# Design review: an 81-residue minibinder against a haloarchaeal cupin-domain protein

The target is a cupin domain-containing protein from Haloarcula; cupins are compact beta-barrel proteins. Everything below, structures and rankings alike, was computed, and no binding was measured.

Target sequence: MNVVADDSFEEVEVEPGVYLAQLAGGEEMSIQHLRMEPDALIPEHSHHHEQVGFVYQGEQTFVLEDGEAVTVGPGGSYQLASHEVHEVENRGDEELLAVDIFSPPRTNPDWME

Starting binder sequence: GEERLIRFVERLLRRLPPEEREVFREAGIAFIRYSSAEDASPRRRAVREALARHGFTDYERAGHILARLIYEARREERAAR

The predicted pose of the binder on its target:
């Protein structure tokens, strides 16, 4: 059993206005916290991990490989396949707060190094 | 609006090396002009074409530069409202 308490995770600003934090993880999956300020964006990227996520505040807009823009609001969830290319934007007026779950676990992401 | 955002982008270009300013002026303007709520294909195409016209091939670095320029311009434009 592993716990990362609310007051014990550390954020890293990975793009202007974009903050990630490593949360709990195990043998099969890991959790990452995402905080994005209004107008912030994460440029086009991909990773080998399958990702599912959940928005609990604000709106998360994905720009997919074909250019389609999909917006997920609070209480909404999403799935991105292994190697699926995407961009992320906060087009709203409030801070976006979400959690992302990766399988296999994403324990040494590039932004921590 | 759009014209103000473009002026903010142009001012922020001074933070880039001189040889990269024109490519990111064109890419930043393309990003702003072709943004759409539902379909980013025109924006993605316009940005890619601007990079290609200047022979800029480090697409990962281009993404990070645009993310900073666009975020900072949007924040300045919002603060100016």
């Amino acid at each position: 059993m592993n716990v990362v308490a609310d007051d014990s995770f550390e954020e890293v600003e990975v793009e202007p206005g974009v903050y990630l934090a490593q949360l709990a993880g195990g043998e099969e999956m890991s959790i990452q916290h995402l905080r994005m300020e209004p107008d912030a964006l994460i440029p086009e990227h991909s990773h080998h991990h399958e990702q599912v996520g959940f928005v609990y505040q604000g709106e998360q807009t994905f720009v997919l490989e074909d250019g389609e823009a999909v917006t997920v609001g609070p209480g909404g969830s999403y799935q991105l396949a292994s190697h699926e290319v995407h961009e992320v934007e906060n087009r709203g007026d409030e801070e976006l707060l979400a959690v992302d779950i990766f399988s296999p676990p994403r324990t040494n992401p590039d932004w921590m190094e | 609006g759009e014209e103000r955002l473009i002026r903010f982008v142009e001012r922020l270009l001074r933070r880039l090396p001189p040889e990269e300013r024109e490519v990111f002026r064109e890419a930043g303007i393309a990003f702003i002009r072709y943004s759409s709520a539902e379909d980013a294909s025109p924006r993605r195409r316009a940005v890619r074409e601007a990079l290609a016209r200047h022979g800029f091939t480090d697409y990962e670095r281009a993404g990070h530069i645009l993310a900073r320029l666009i975020y900072e311009a949007r924040r300045e434009e919002r603060a100016a409202r």

The starting design was a small helical protein that met the target mainly through its third and fourth helices and the loop before helix 3. That loop ran along the target's edge, where the backbones of binder Ala37 and Glu38 hydrogen-bonded to target Arg91 and Ala69. In helix 3, Ala40 sat closely against target Val63 and Gly67, while Arg43 and Arg44 faced the acidic residues Glu87 and Glu89. Helix 4 supplied Ala67 and Ile70 against target Leu41, Tyr71 over Pro16 and Gly17, and Arg78 beside Asp39 and Asp93. The target's surface here is rich in acids, with a small greasy patch at its center. Each candidate below was compared with the parent, meaning the best design so far.

1. The first candidate carried one loop replacement, aspartate 39 to glutamate. Its predicted affinity fell, and the starting design stayed the parent. Both side chains only grazed target Gly67. However, nearby binder contacts were lost: the backbone pairing of Glu38 with target Ala69, and the hydrogen bond from Ser41 to the backbone of target Asp66. The longer acid may have disturbed this tight loop.

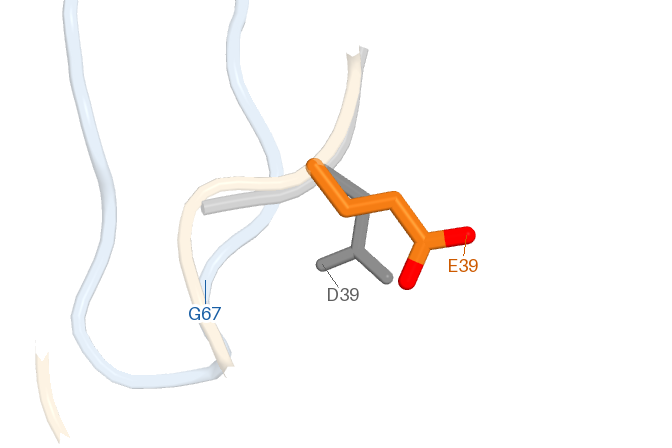
Aspartate 39 to glutamate in the binder, near target Gly67, with the old side chain gray, the new one orange and the target blue. In every panel, a dashed line is a polar contact in that particular model; the discussion ignores those that don't recur across predictions.

2. Two helix 4 replacements came together: alanine 67 to leucine and isoleucine 70 to valine. Predicted binding was far weaker, so the parent was kept. Both original residues had rested on target Leu41, but the model no longer settled on a reliable placement, leaving no new contacts to compare. Leucine's added bulk may have crowded the patch, though the pair cannot be separated.

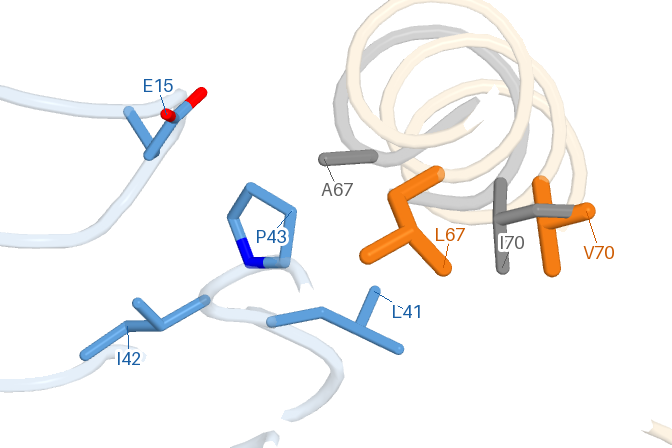
Alanine 67 to leucine and isoleucine 70 to valine, near target Glu15, Leu41, Ile42 and Pro43.

3. In helix 2, phenylalanine 31 to leucine was tried alone. This candidate ranked lower than the parent, which did not change. Phe31 had lightly touched target Glu89; Leu31 had no lasting contact with the target. Losing the larger aromatic ring may have mattered, although the original contact was slight.

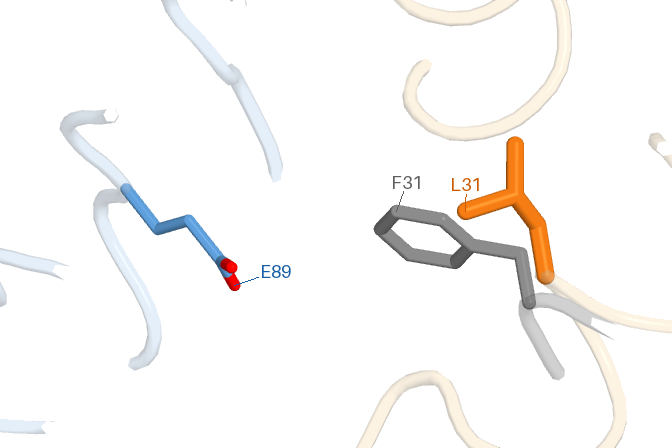
Phenylalanine 31 to leucine, near target Glu89.

4. Aspartate 39 to glutamate was tried again, now with tyrosine 71 to phenylalanine in helix 4. Predicted binding was reduced, and the parent stayed in place. Tyr71 had covered target Pro16, Gly17, Asp39 and Ala40 and hydrogen-bonded to Glu37. Phe71 kept the coverage but, without a hydroxyl, lost the hydrogen bond. That loss may have contributed, but Glu39 had already ranked lower on its own.

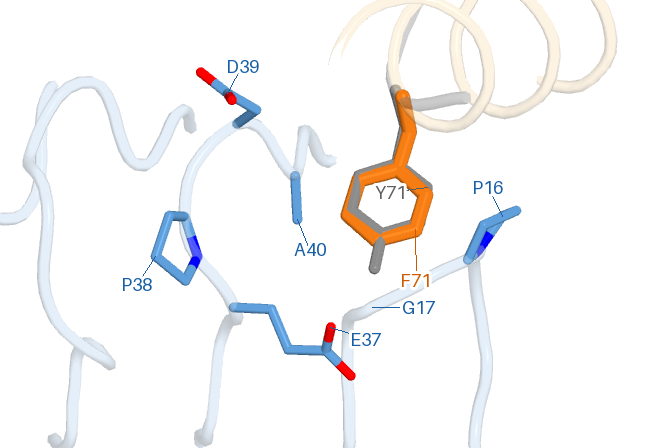
Tyrosine 71 to phenylalanine, near target Pro16, Gly17, Glu37, Pro38, Asp39 and Ala40.

5. Helix 3 received alanine 40 to glycine and arginine 43 to glutamate. The predicted loss was large, and the parent was retained. Ala40 had fitted against target Val63 and Gly67, and Arg43 had paired with Glu87 and Glu89. No dependable pose emerged for the new version. Placing an acid opposite two acids would be expected to repel, but the share due to each replacement is unknown.

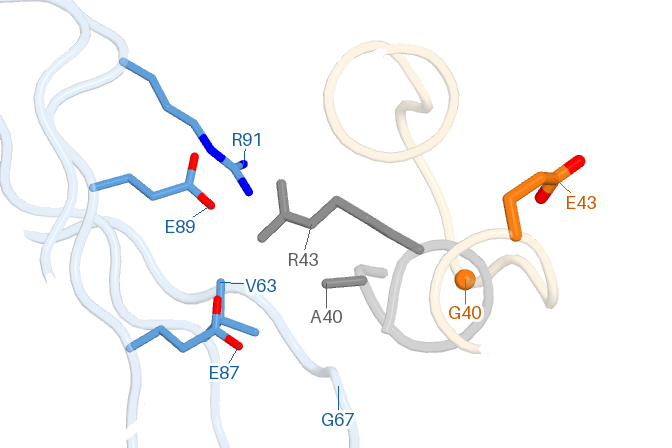
Alanine 40 to glycine and arginine 43 to glutamate, laid onto the parent's pose, near target Val63, Gly67, Glu87, Glu89 and Arg91.

6. Near the end of helix 4, arginine 78 to asparagine was the only replacement. It ranked lower, leaving the parent as it was. Arg78 had formed salt bridges with target Asp39 and Asp93, whereas Asn78 made only slight contact with Asp39. The simplest inference is that the lost positive charge was costly beside two acids.

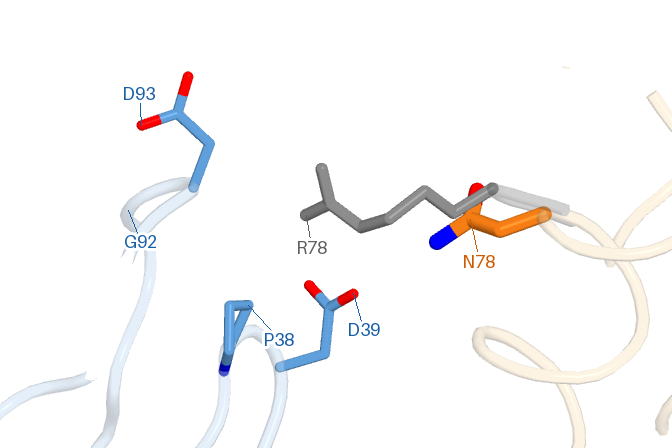
Arginine 78 to asparagine, near target Pro38, Asp39, Gly92 and Asp93.

7. Two neighboring arginines in helix 3 changed together: arginine 43 to leucine and arginine 44 to histidine. Predicted affinity fell steeply, and the parent was not replaced. Arg43 had paired with target Glu87 and Glu89; Arg44 had paired with Glu87 and hydrogen-bonded to the backbones of Leu64 and Glu65. The modelled complex lost its defined arrangement, plausibly because positive charge was removed from an acidic region.

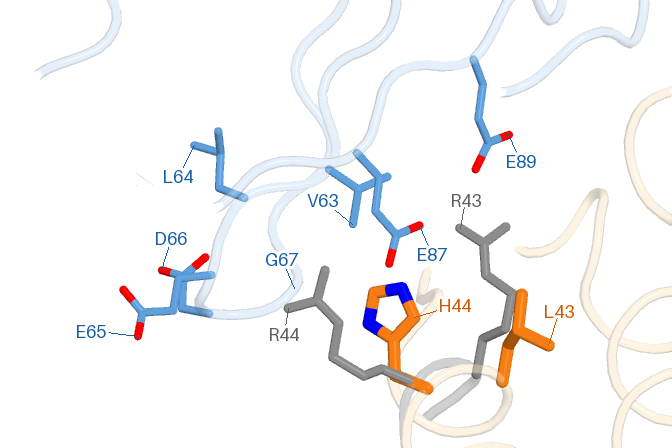
Arginine 43 to leucine and arginine 44 to histidine, laid onto the parent's pose, near target Val63, Leu64, Glu65, Asp66, Gly67, Glu87 and Glu89.

8. The next candidate combined alanine 40 to tyrosine with arginine 43 to glycine. Predicted binding was again far weaker, and the parent was unchanged. Ala40 had occupied a close-fitting spot against target Val63 and Gly67, while Arg43 had bridged to Glu87 and Glu89. The model found no trustworthy pose. A large ring in the tight spot and a missing charge could each explain this; the pair does not say which.

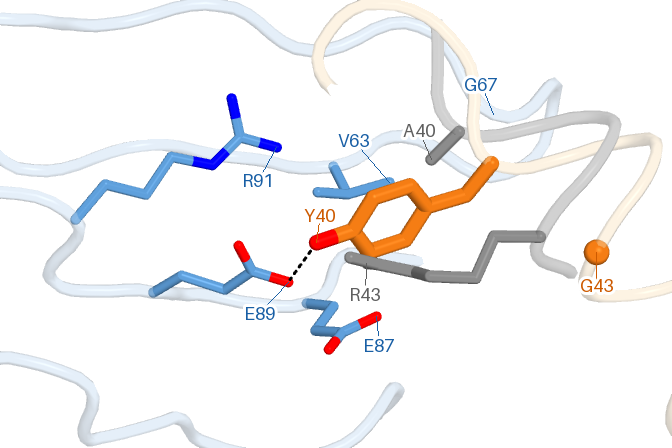
Alanine 40 to tyrosine and arginine 43 to glycine, near target Val63, Gly67, Glu87, Glu89 and Arg91.

9. Glutamate 38 to lysine in the loop was joined by histidine 64 to arginine in helix 4. The outcome was a predicted loss, so the same parent went forward. Lys38 kept the backbone pairing with target Ala69. Arg64 still rested on target Glu15 but no longer hydrogen-bonded to it, as His64 had. That missing bond is a possible reason, not an isolated one.

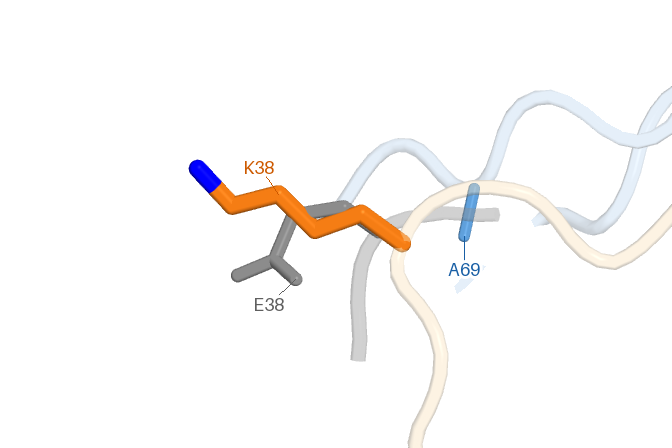
Glutamate 38 to lysine, near target Ala69.

10. Arginine 44 to lysine in helix 3 was paired with arginine 74 to asparagine in helix 4. Predicted binding improved, and this candidate became the parent. Lys44 exchanged Arg44's contacts with target Leu64, Glu65 and Glu87 for a salt bridge to Glu44 and packing on Gly67. Asn74 still lay against target Asp39. Lysine's retained positive charge suits the acidic surroundings, but neither replacement can claim the gain alone.

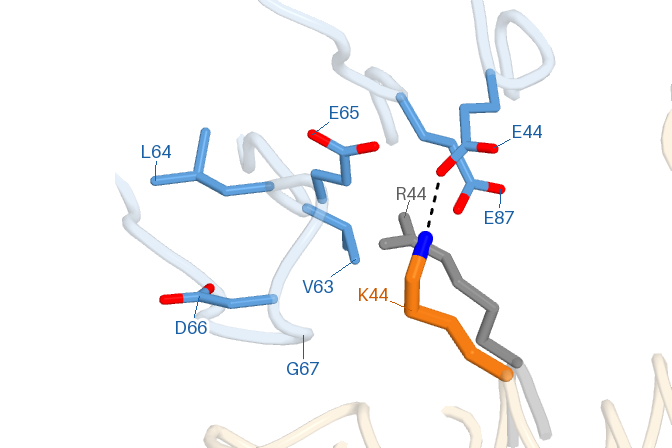
Arginine 44 to lysine, near target Glu44, Val63, Leu64, Glu65, Asp66, Gly67 and Glu87.

11. On this new parent, arginine 78 to glutamine was tested alone. It ranked lower and was not carried forward. Arg78 had bridged to target Asp39 and Asp93; Gln78 held no lasting contact. Like asparagine before it, glutamine is polar but uncharged, which supports the inference that this position needs a positive charge.

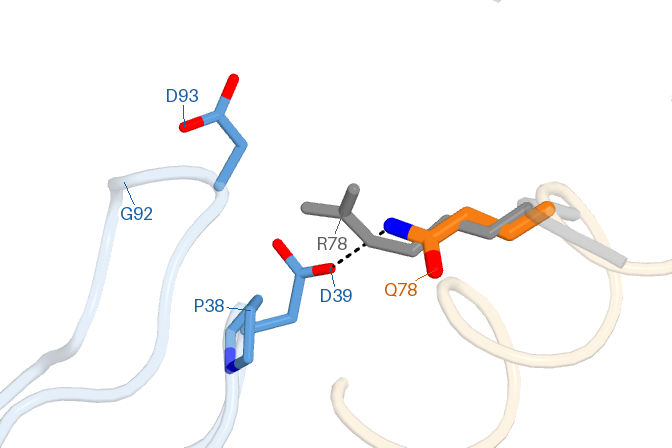
Arginine 78 to glutamine, near target Pro38, Asp39, Gly92 and Asp93.

12. Helix 3 next took serine 41 to arginine and lysine 44 to glutamate. Predicted affinity dropped sharply, and the parent stood. Ser41 had hydrogen-bonded to the backbone of target Asp66, and Lys44 had paired with target Glu44. The new version had no reliable pose. An acid at binder position 44 would be expected to repel target Glu44, though the bulkier Arg41 may also have contributed.

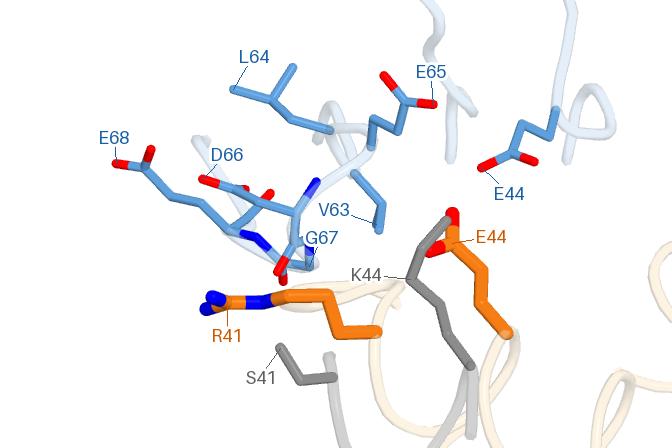
Serine 41 to arginine and lysine 44 to glutamate, laid onto the parent's pose, near target Glu44, Val63, Leu64, Glu65, Asp66, Gly67 and Glu68.

13. Alanine 37 to methionine in the loop accompanied arginine 68 to isoleucine in helix 4. Predicted binding was much weaker, so the parent remained. Ala37's backbone hydrogen bond to target Arg91 gave way to a slight touch, and the neighboring Glu38 pairing with Ala69 disappeared. Ile68 still rested on target Pro16. Methionine's bulk may have shifted the loop, but Arg68's lost charge cannot be excluded.

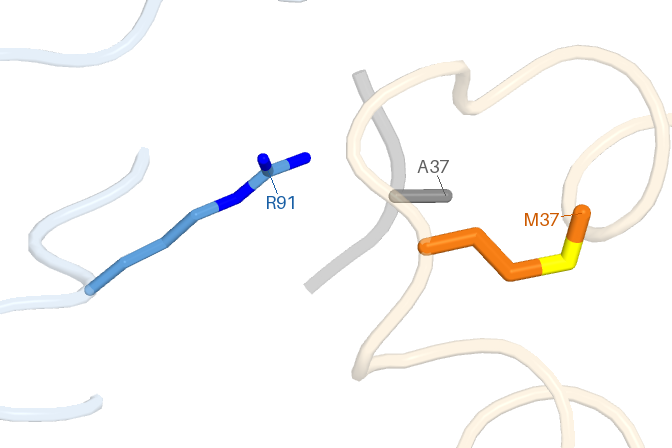
Alanine 37 to methionine, near target Arg91.

14. Arginine 48 to threonine was a single replacement in helix 3. It ranked far lower, and the parent was kept. Neither side chain held a steady contact with the target in its own model, so the contacts do not explain the size of the loss. Removing a positive charge near an acidic surface is one tentative reason.

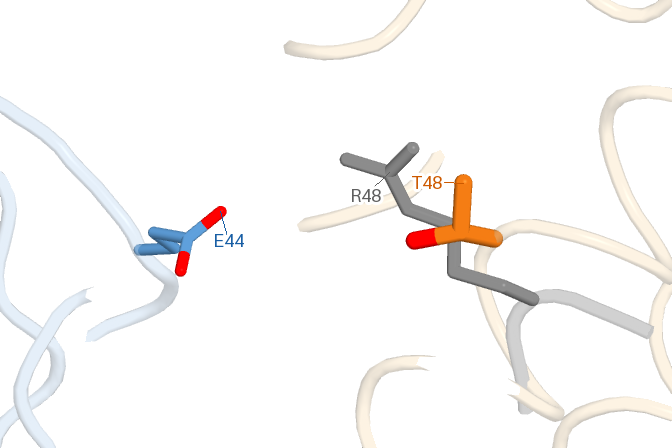
Arginine 48 to threonine, near target Glu44.

15. Glutamate 38 to glutamine was combined with alanine 67 to valine. Predicted affinity was essentially unchanged, and the parent was not replaced. Gln38 kept the backbone pairing with target Ala69. Val67 still sat on Leu41 and Pro43 and also reached Glu15, while Ser41 lost its hydrogen bond to Asp66. Small gains and losses may have balanced out.

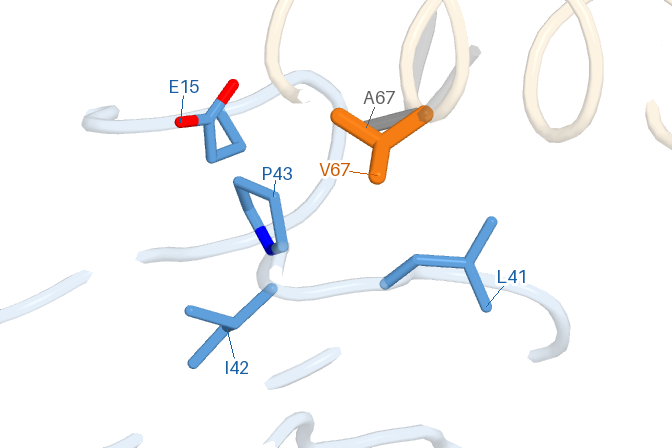
Alanine 67 to valine, near target Glu15, Leu41, Ile42 and Pro43.

16. Two loop replacements followed: serine 36 to glycine and glutamate 38 to lysine. Predicted binding was stronger, and this candidate became the new parent. Ser36 had only brushed target Arg91, whereas Gly36 hydrogen-bonded to it through its backbone. Lys38 preserved the backbone pairing with Ala69. Glycine's lack of a side chain may have let the loop come closer, but the gain belongs to the pair.

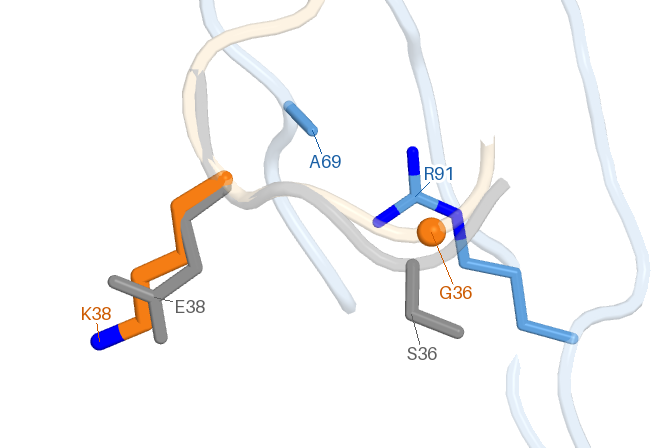
Serine 36 to glycine and glutamate 38 to lysine, near target Ala69 and Arg91.

17. Glutamate 2 to lysine, in helix 1, was made alone. It ranked higher and replaced the parent. Neither side chain had a steady contact with the target, so the contacts offer no explanation. Exchanging a negative charge for a positive one may help at a distance, given the acidic target, but this is only a suggestion.

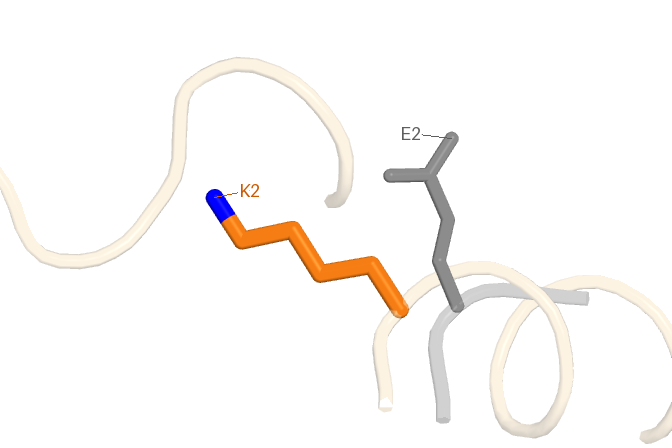
Glutamate 2 to lysine, with no target residue close enough to be drawn.

That last candidate was the best overall, and its predicted binding was far stronger than the starting design's. It carried lysine 2, glycine 36, lysine 38, lysine 44 and asparagine 74.

Final binder sequence: GKERLIRFVERLLRRLPPEEREVFREAGIAFIRYSGAKDASPRKRAVREALARHGFTDYERAGHILARLIYEANREERAAR

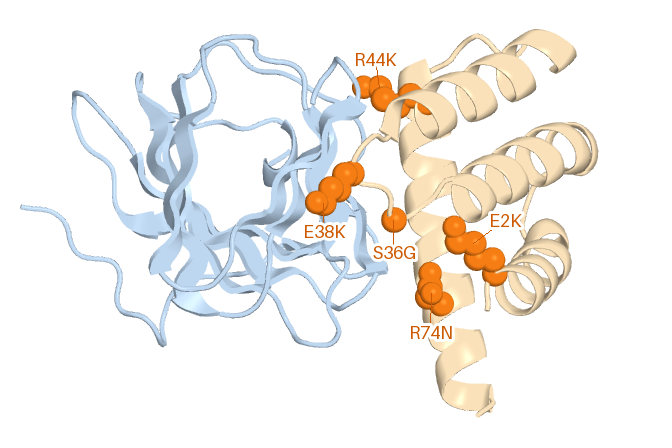
The whole final complex, with the target pale blue, the binder pale orange and the side chains that differ from the start shown as orange spheres.

The predictions favor a binder that answers this target's acids with well-placed positive charge. The clearest case was position 78, where arginine faced target Asp39 and both uncharged replacements ranked lower by themselves. Arginine 43, opposite Glu87 and Glu89, is also best kept: glutamate, leucine and glycine all accompanied large losses, though always beside a second replacement. At position 44, lysine was part of a gain, while histidine and glutamate appeared in failed pairs. Arginine 48 also seems worth keeping, for reasons the contacts leave unclear.

Where the surfaces meet closely, small residues are favored. Alanine 40 fits against Val63 and Gly67, and both glycine and tyrosine there came with heavy losses, again in pairs. Alanine 67 suits the patch around Leu41; valine was tolerated there, while leucine appeared in a poor pair. The loop from 36 to 38 works through its backbone, with glycine 36 and lysine 38 favored together, although lysine 38 did not help beside arginine 64. Phenylalanine 31 is better left aromatic. Tyrosine 71 and histidine 64 offer hydrogen bonds to Glu37 and Glu15 that are sensible to keep, but neither was tested alone. Above all, avoid placing acids opposite the target's glutamates, or bulk where the backbones run close.